# Reading a Binder Interface on a DUF4158 Domain Protein

## The two sequences

Our target is a DUF4158 domain-containing protein from bacteria, and the sequence shown may be one domain of it. Our binder is a minibinder of 66 residues.

Target sequence: MDEEEWLLRHGLRPDERGLDEVRTLLEEQIRLERRSQGYGDTLLMKLCCVQLFHAGRLDDVPLIWRAKTAGFDAYCSIDVQLLCGAGLSRTNAYLESRQDAESRAALERLLHCEEADDFDGFSPARQSAQYVAYYA

Starting binder sequence: MTEEEKDIEELKEALEILLEIQASGYNYLGGVSESGAMKTIEKILNKKELRKVYKSPSAYAKKVLK

Backbone model:
């Protein structure tokens, strides 16, 4: 299974069953990449995060953060904006409400990137348009 | 300067920024953000039609700068 095959199977906006398959694949890719750099397919991991981003479910934010932090290649390939499918304010509030170190690290990163204007003009719809162009 | 030499310089600068951001936790270096540096690498990958060859934009940049 590679990025091209996965994109053909599910598109950028999978239904609920497709999203469960996306989560399952992404968890396996994270596990592989954390065992050794290059065991995961980071472009496939990015595509999975784009599919979760489009669903916009706050409960997927920790999974996307785990994907981004699985290794250096994943960190570079998975844009920080992908955490924010439900919107920047809602994502920050969600992470702030959690009481674990992982959520604090993700929130700190979002706040630093926001300070750097990485979210200037950001909306889920505008970001989606960029991914639609990228995968066309 | 040739087009390829310009691309190599852009890749070098983008990769150095990403490495510095990851090592330091800073948001950007020299006015270039993480996402800006990443877009540069991805743009060059797409221009050269190399997405199928390289599973990771950073892996491509590392290979070229070797």
């Amino acid at each position: 299974m590679d990025e091209e095959e996965w994109l053909l199977r599910h598109g950028l906006r999978p239904d609920e069953r497709g999203l469960d398959e996306v989560r399952t694949l992404l968890e396996e890719q994270i596990r592989l990449e954390r065992r050794s750099q290059g065991y995961g397919d980071t472009l496939l991991m990015k595509l999975c995060c784009v599919q979760l981003f489009h669903a916009g479910r706050l409960d997927d934010v920790p999974l996307i953060w785990r994907a981004k932090t699985a290794g250096f290649d994943a960190y570079c390939s998975i844009d920080v904006q992908l955490l924010c499918g439900a919107g920047l304010s809602r994502t920050n509030a969600y992470l702030e409400s959690r009481q674990d170190a992982e959520s604090r690290a993700a929130l700190e990163r979002l706040l630093h990137c926001e300070e750097a204007d990485d979210f200037d003009g950001f909306s889920p719809a505008r970001q989606s348009a960029q991914y639609v162009a990228y995968y066309a | 300067m040739t087009e390829e030499e310009k691309d190599i310089e852009e890749l070098k600068e983008a990769l150095e920024i990403l490495l510095e951001i990851q090592a330091s936790g800073y948001n950007y270096l020299g006015g270039v953000s993480e996402s800006g540096a990443m877009k540069t690498i991805e743009k060059i990958l797409n221009k050269k039609e190399l997405r199928k060859v390289y599973k990771s934009p950073s892996a491509y940049a590392k290979k070229v700068l070797k």

Whether each change raises, lowers or preserves binding is judged by computation, and the structures are computed models too. Nothing here is measured, so whether any of these designs really binds remains unknown.

## The site

The target surface is mostly helical, and it mixes greasy and charged patches. Target Phe72 is the landmark. Around it lie Tyr75 and Cys76, with Leu43 and Tyr134 also within the site. The charges are mixed: Lys46 and Arg109 are positive, while Glu3, Asp73, Asp79 and Asp118 are negative.

In the starting model, Leu15, Leu19 and Gln22 on binder helix 1 lie against target Phe72. On binder helix 2, Glu34 forms a salt bridge with target Arg109, Ser35 hydrogen-bonds to target Asp118, and Glu42 sits close to target Asp79, negative beside negative. On binder helix 4, Ser58 touches target Phe72 and hydrogen-bonds to target Asp73. This is our first working design.

## Helix 2 and the charged rim

The first candidate carries the mutation glutamate 34 to arginine, on binder helix 2. With it in place, the binder is predicted to bind the target about the same, so the working design stays as it is. Glu34 had a salt bridge with target Arg109; Arg34 puts a like charge there instead and rests against target Tyr75 and Cys76. The binder also settles differently, and binder Gly25 and Asn27 now hydrogen-bond to Arg109, with Asn27 reaching Asp118 as well. Perhaps these new contacts offset the lost charge pairing.

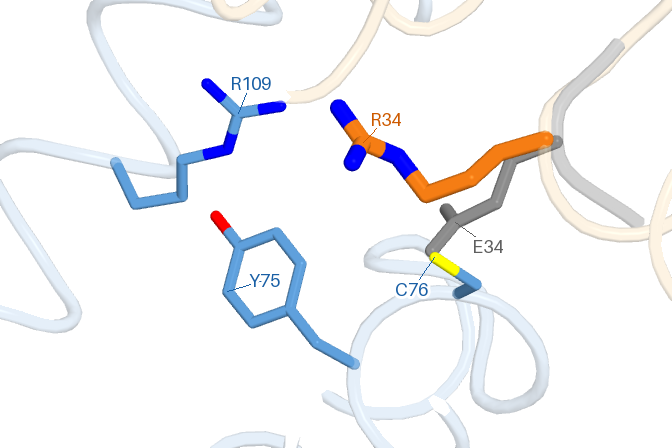
Glutamate 34 to arginine, with the old side chain gray, the new one orange and target Tyr75, Cys76 and Arg109 blue; the old binder is laid onto the new pose. Here and below, any dashes link polar atoms that lie close in one sampled model; the text follows the consensus of the predictions, so the two can differ.

Next, consider glutamate 42 to arginine, further along the same helix, which is predicted to improve binding. It is carried forward into the working design. Glu42 sat near target Asp79, where two negative charges repel. Arg42 forms a salt bridge with Asp79 and lies against target Tyr134, although it also comes near the positive Lys46. Removing the negative charge beside Asp79 is a likely reason for the gain. Elsewhere, binder Asn27 and Tyr28 pick up hydrogen bonds to target Glu115 and the backbone of Ala116.

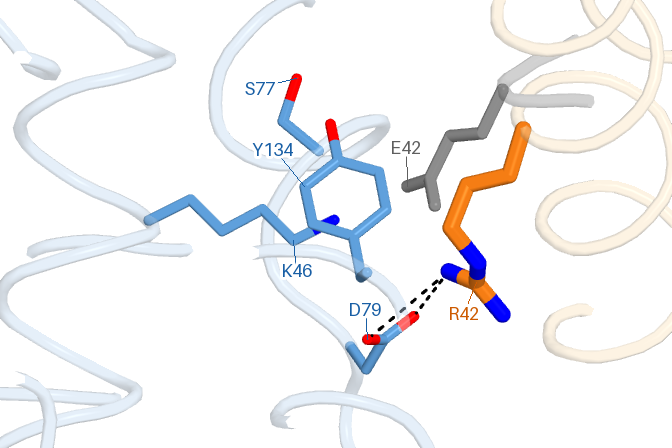
Glutamate 42 to arginine, shown with target Lys46, Ser77, Asp79 and Tyr134.

## Helix 3 against Leu43 and Tyr134

Binding is evaluated for arginine 51 to tyrosine, on binder helix 3, and the prediction is that it hurts binding badly. The working design is unchanged. Arg51 pairs with target Glu3 and lies against target Tyr134. With Tyr51, the model finds no placement it can trust, so there are no new contacts to interpret. Tyrosine has no positive charge to offer Glu3, and that is a plausible part of the loss.

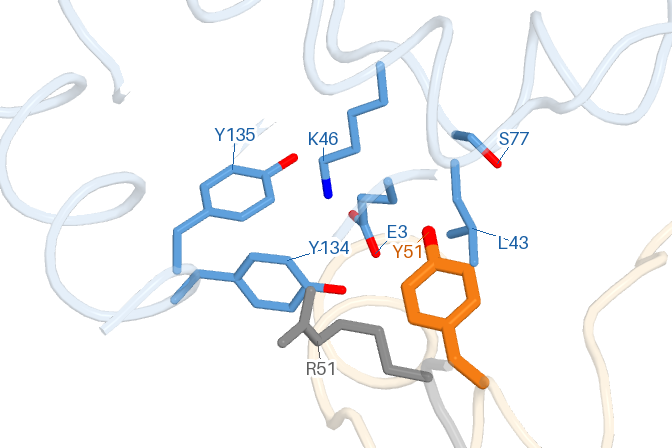
Arginine 51 to tyrosine, shown with target Glu3, Leu43, Lys46, Ser77, Tyr134 and Tyr135.

The next candidate has tyrosine 54 to phenylalanine, one helical turn or so along. With it in place, the binder is predicted to bind the target far better, and the mutation joins the working design. Tyr54 only grazed target Leu43. Phe54 lies against Lys46, Ser77 and Tyr134, and its backbone hydrogen-bonds to Ser77. The whole binder also moves: Ile21 now reaches target Phe72 while Leu18 and Leu19 let go of it, and the Tyr26 side chain hydrogen-bonds to the backbone of Phe72. The less polar ring may suit this spot better, but the shift makes it hard to say how much it contributes directly.

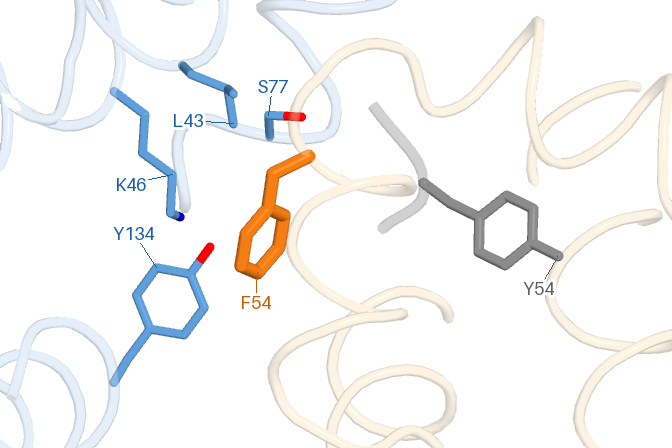
Tyrosine 54 to phenylalanine, shown with target Leu43, Lys46, Ser77 and Tyr134; the old binder is laid onto the new pose.

Consider lysine 55 to methionine, right beside it, which is predicted to worsen binding by a wide margin. The working design stays put. Lys55 lies against target Leu43, whereas Met55 keeps no lasting contact. The binder also slides: Leu15, Leu18 and Leu19 move onto target Phe72, while Ile21 and Tyr26 leave it. A greasy neighbor like Leu43 might seem to invite methionine, yet the loss of a charged side chain appears to cost more here.

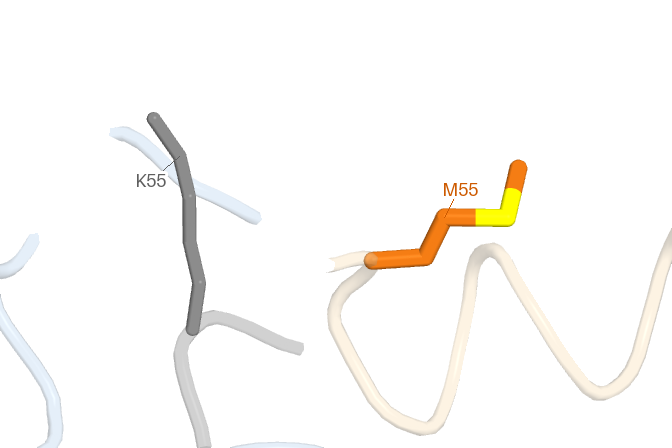
Lysine 55 to methionine, with the old binder laid onto the new pose and no target residue close enough to be drawn.

## Helix 1 at Phe72, and helix 3 again

Binding is evaluated for leucine 18 to glutamine, on binder helix 1, and this too is predicted to hurt binding badly. It is not kept. Leu18 makes only light contact with target Phe72 and Cys76, and Gln18 actually rests more firmly on Cys76. Binder Glu34 gains contacts as well, with target Val80, Cys113 and Asp118. The contacts therefore don't explain the drop. A polar side chain replacing a greasy one near Phe72 is a reasonable suspect.

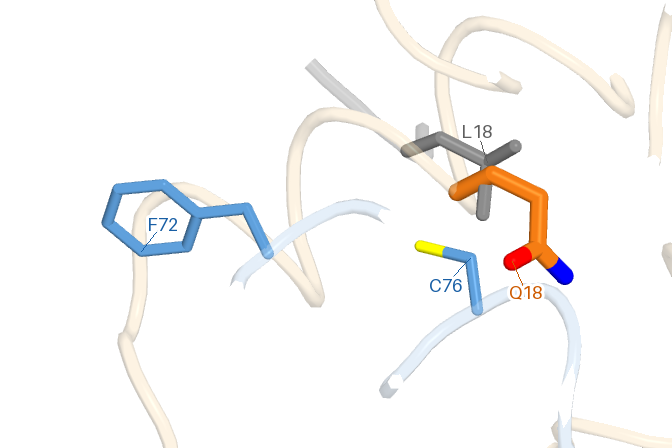
Leucine 18 to glutamine, shown with target Phe72 and Cys76.

We return to position 55 with lysine 55 to tyrosine. With this mutation, the binder is predicted to bind the target far worse, and the working design holds. Tyr55 still lies against target Leu43, just as Lys55 does, so that contact alone cannot be what matters. The binder moves as it does with methionine, its helix 1 leucines gaining target Phe72 while Ile21 and Tyr26 lose it. Again, the missing charge is the simplest inference.

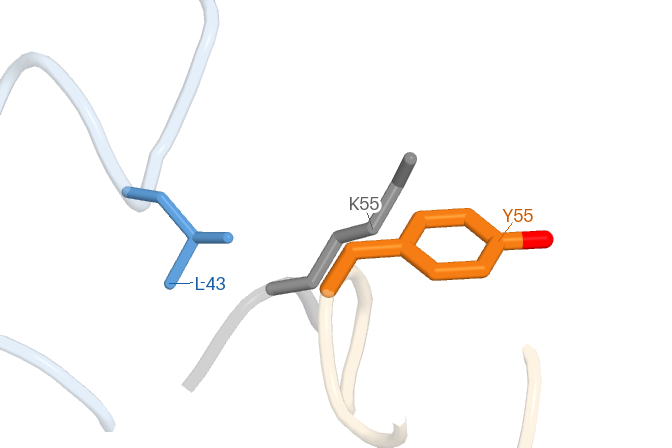
Lysine 55 to tyrosine, shown with target Leu43.

## Helix 2 and helix 1, around Asp79 and Cys76

Consider arginine 42 to aspartate, which is predicted to worsen binding severely. The working design keeps Arg42. The salt bridge with target Asp79 disappears, and Asp42 is left with a faint touch on target Tyr134. The binder also shifts, with Ile21 and Tyr26 coming away from target Phe72. A negative charge returning to the neighborhood of Asp79 is the likely trouble.

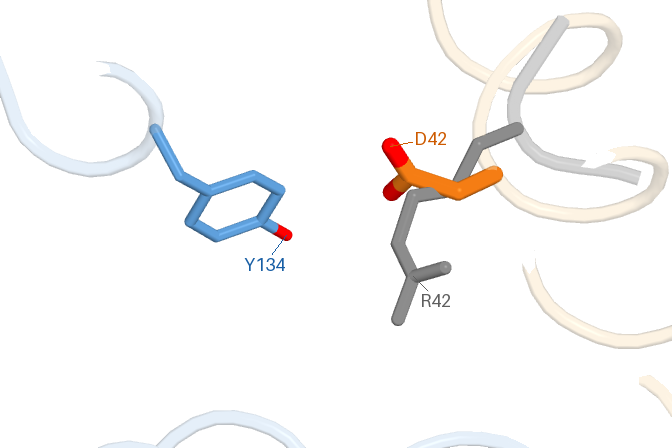
Arginine 42 to aspartate, shown with target Tyr134; the old binder is laid onto the new pose.

Binding is evaluated for glutamine 22 to alanine, on binder helix 1, which is predicted to hurt binding. The mutation is dropped. Gln22 lies against target Phe72, and Ala22 touches both Phe72 and Tyr75, so its own contacts don't account for the result. Nearby, Ile21 and Tyr26 lose their hold on Phe72 while Leu19 gains one. The shorter side chain may simply fill the space less well.

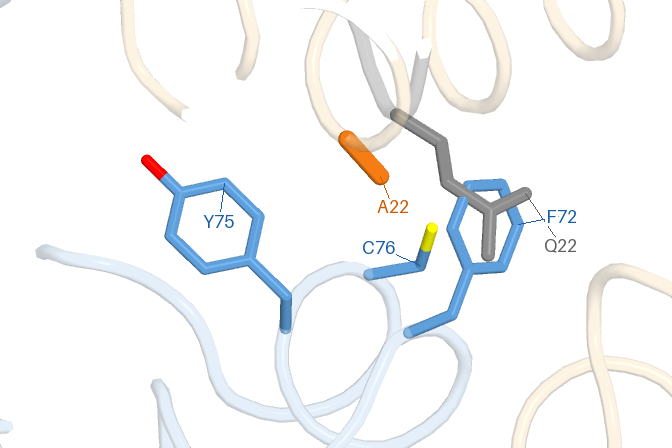
Glutamine 22 to alanine, shown with target Phe72, Tyr75 and Cys76; the old binder is laid onto the new pose.

Now methionine 38 to tryptophan, on binder helix 2. With it in place, the binder is predicted to bind the target worse, and Met38 stays. Both side chains lie against target Cys76, and Trp38 even adds a hydrogen bond to the Cys76 backbone. Meanwhile, binder Glu34 loses its contact with target Tyr75. The gains on paper don't match the outcome; tryptophan's bulk may be a poor fit here.

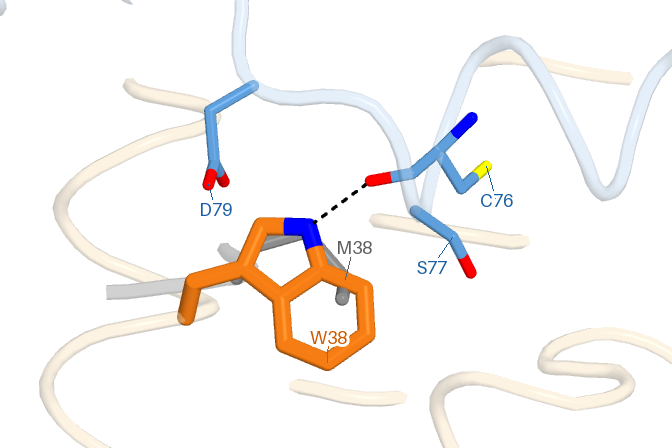
Methionine 38 to tryptophan, shown with target Cys76, Ser77 and Asp79.

Consider serine 35 to histidine, on the same helix, which is predicted to leave binding about the same. The working design does not change. Ser35 rests against target Asp118. His35 does so too, and adds hydrogen bonds to Asp118 and Gln81. Extra polar contacts need not add up to a better prediction, perhaps because these groups can also bond with water.

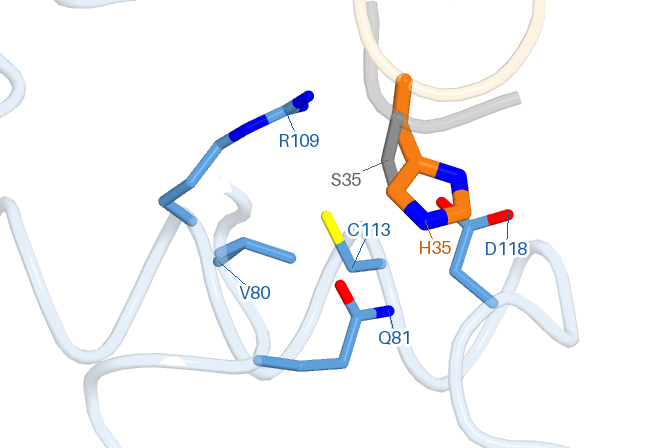
Serine 35 to histidine, shown with target Val80, Gln81, Arg109, Cys113 and Asp118.

Binding is evaluated for arginine 42 to glycine, which is predicted neither to help nor to hurt noticeably. Arg42 remains in the working design. Glycine has no side chain, so the salt bridge with target Asp79 is gone and nothing replaces it. That salt bridge therefore seems to count for little. What the position appears to need is the absence of a negative charge.

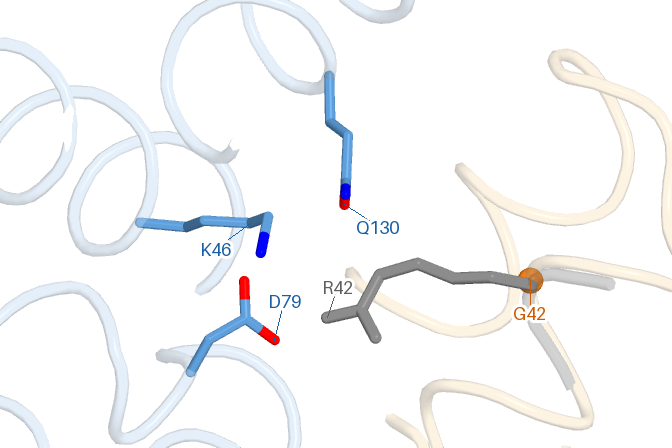
Arginine 42 to glycine, shown with target Lys46, Asp79 and Gln130.

## Helix 3 and the loop after helix 1

Back on helix 3, we have lysine 55 to glutamate. With it in place, the binder is predicted to bind the target about the same, and the working design stands. The charge flips from positive to negative, yet Glu55 lies against target Leu43 just as Lys55 does. The sign of the charge seems not to matter here, which suggests that being charged is what suits the position.

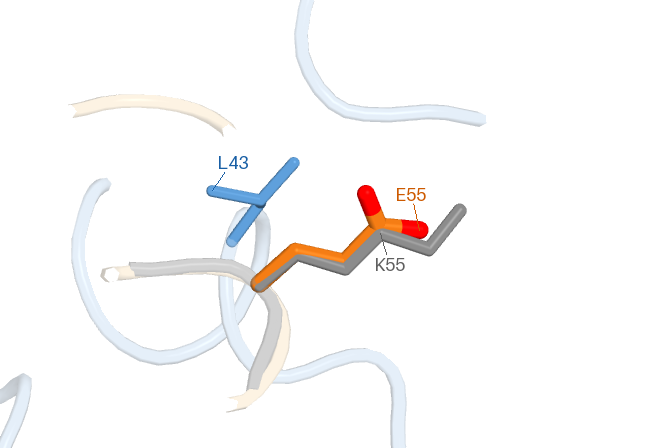
Lysine 55 to glutamate, shown with target Leu43.

Consider tyrosine 26 to leucine, in the loop after binder helix 1, which is predicted to leave binding roughly alone. Tyr26 stays in the working design. Its side chain hydrogen-bonds to the backbone of target Phe72 and lies against Phe72 and Tyr75, while Leu26 keeps no lasting contact. Those contacts look valuable, but the prediction barely registers their loss.

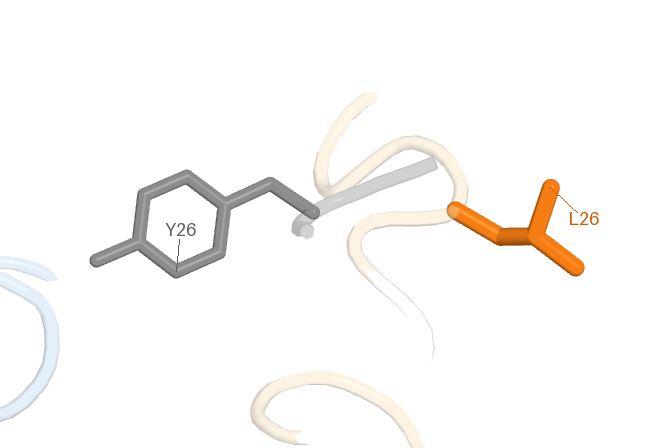
Tyrosine 26 to leucine, with the old binder laid onto the new pose and no target residue close enough to be drawn.

Binding is evaluated for lysine 55 to tryptophan, which is predicted to hurt binding badly. It is not carried forward. Trp55 keeps the contact with target Leu43, but the binder shifts, and Ile21 and Tyr26 come off target Phe72. A large, uncharged ring appears to be a poor substitute for a charged side chain.

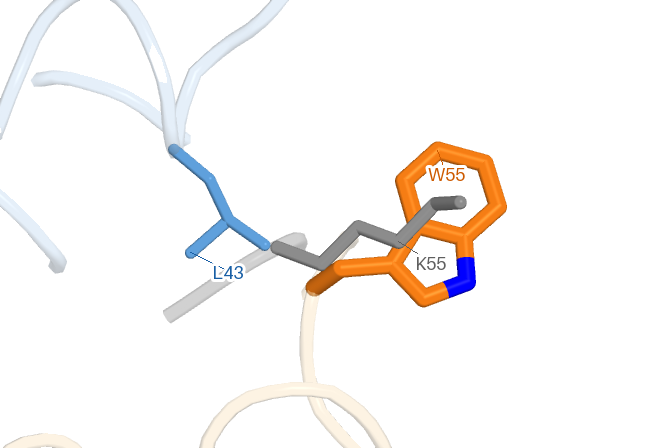
Lysine 55 to tryptophan, shown with target Leu43.

Arginine 51 to tyrosine now comes up again, this time on the improved working design. With it, the binder is again predicted to bind the target far worse, and Arg51 is kept. Arg51 pairs with target Glu3 and lies against target Leu43; Tyr51 holds on to neither, and the binder shifts. Losing the positive charge opposite Glu3 remains the plainest explanation.

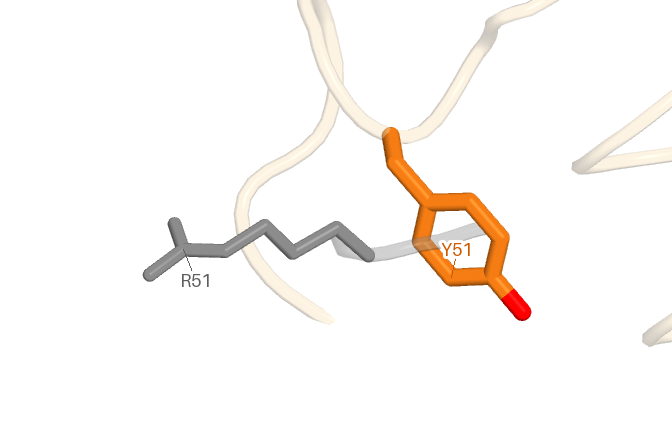
Arginine 51 to tyrosine on the later working design, with the old binder laid onto the new pose and no target residue close enough to be drawn.

Consider arginine 42 to lysine, which is predicted to leave binding about where it was. The working design keeps arginine. Lys42 forms the same salt bridge with target Asp79, so one positive side chain stands in for another.

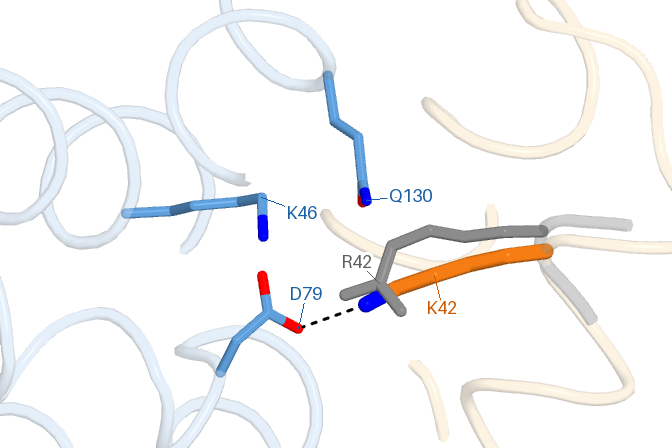
Arginine 42 to lysine, shown with target Lys46, Asp79 and Gln130.

Binding is evaluated for valine 53 to leucine, on binder helix 3, which is predicted neither to help nor to hurt to any clear degree. The working design is unchanged. Both side chains merely brush target Ser77, so a slightly larger greasy group has little to act on.

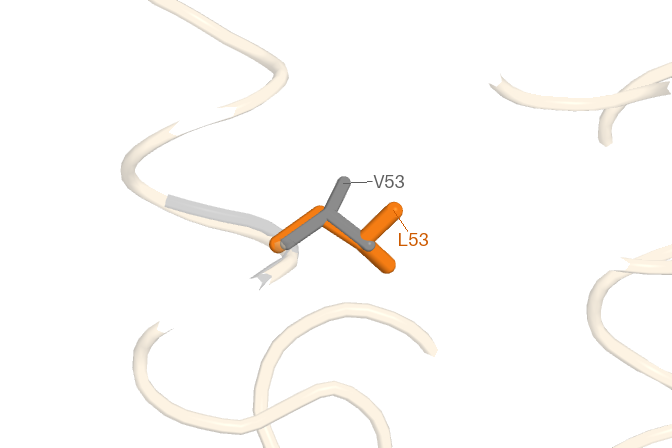
Valine 53 to leucine, with no target residue close enough to be drawn.

## The complex as a whole

The overall best is the working design we now hold: the starting binder with glutamate 42 to arginine and tyrosine 54 to phenylalanine. It is predicted to bind far better than the start, and its modelled interface is confident.

Final binder sequence: MTEEEKDIEELKEALEILLEIQASGYNYLGGVSESGAMKTIRKILNKKELRKVFKSPSAYAKKVLK

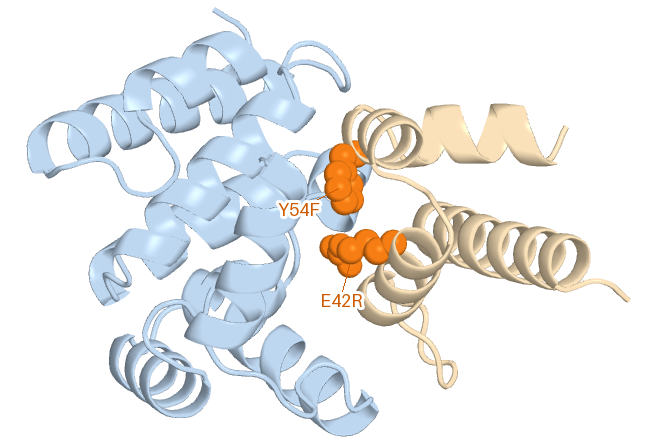
The whole final complex, with the target pale blue, the binder pale orange and the side chains that differ from the start as orange spheres.

## What this target wants from a binder

The predictions favor a binder that presents greasy surface to target Phe72 and Cys76, and well-chosen charges around the rim. On helix 1, leucine at 18 is favored over glutamine, and glutamine at 22 over alanine. On helix 2, methionine at 38 is favored over tryptophan. Each of these rests on a single substitution.

Helix 3 carries much of the sensitivity. Position 54 favors phenylalanine over tyrosine, near target Lys46, Ser77 and Tyr134, though the binder moved at the same time. Position 51 favors arginine, opposite target Glu3; tyrosine is predicted to be far worse there in both settings, and nothing else is tried. Position 55 favors a charged side chain of either sign, while methionine, tyrosine and tryptophan are all predicted to be far worse.

At position 42, avoid a negative charge near target Asp79. Arginine, lysine and glycine come out about equal in the predictions, so a positive charge is acceptable but not required. Positions 26, 35 and 53 tolerate the one change tried at each, as does 34, though that one was tried only in the starting design.

The broader lesson is to be wary of counting contacts. Here, a lost hydrogen bond or salt bridge sometimes costs nothing in the predictions, and a gained one sometimes buys nothing. Charge and polarity, read against the neighboring target residues, are often the better guide.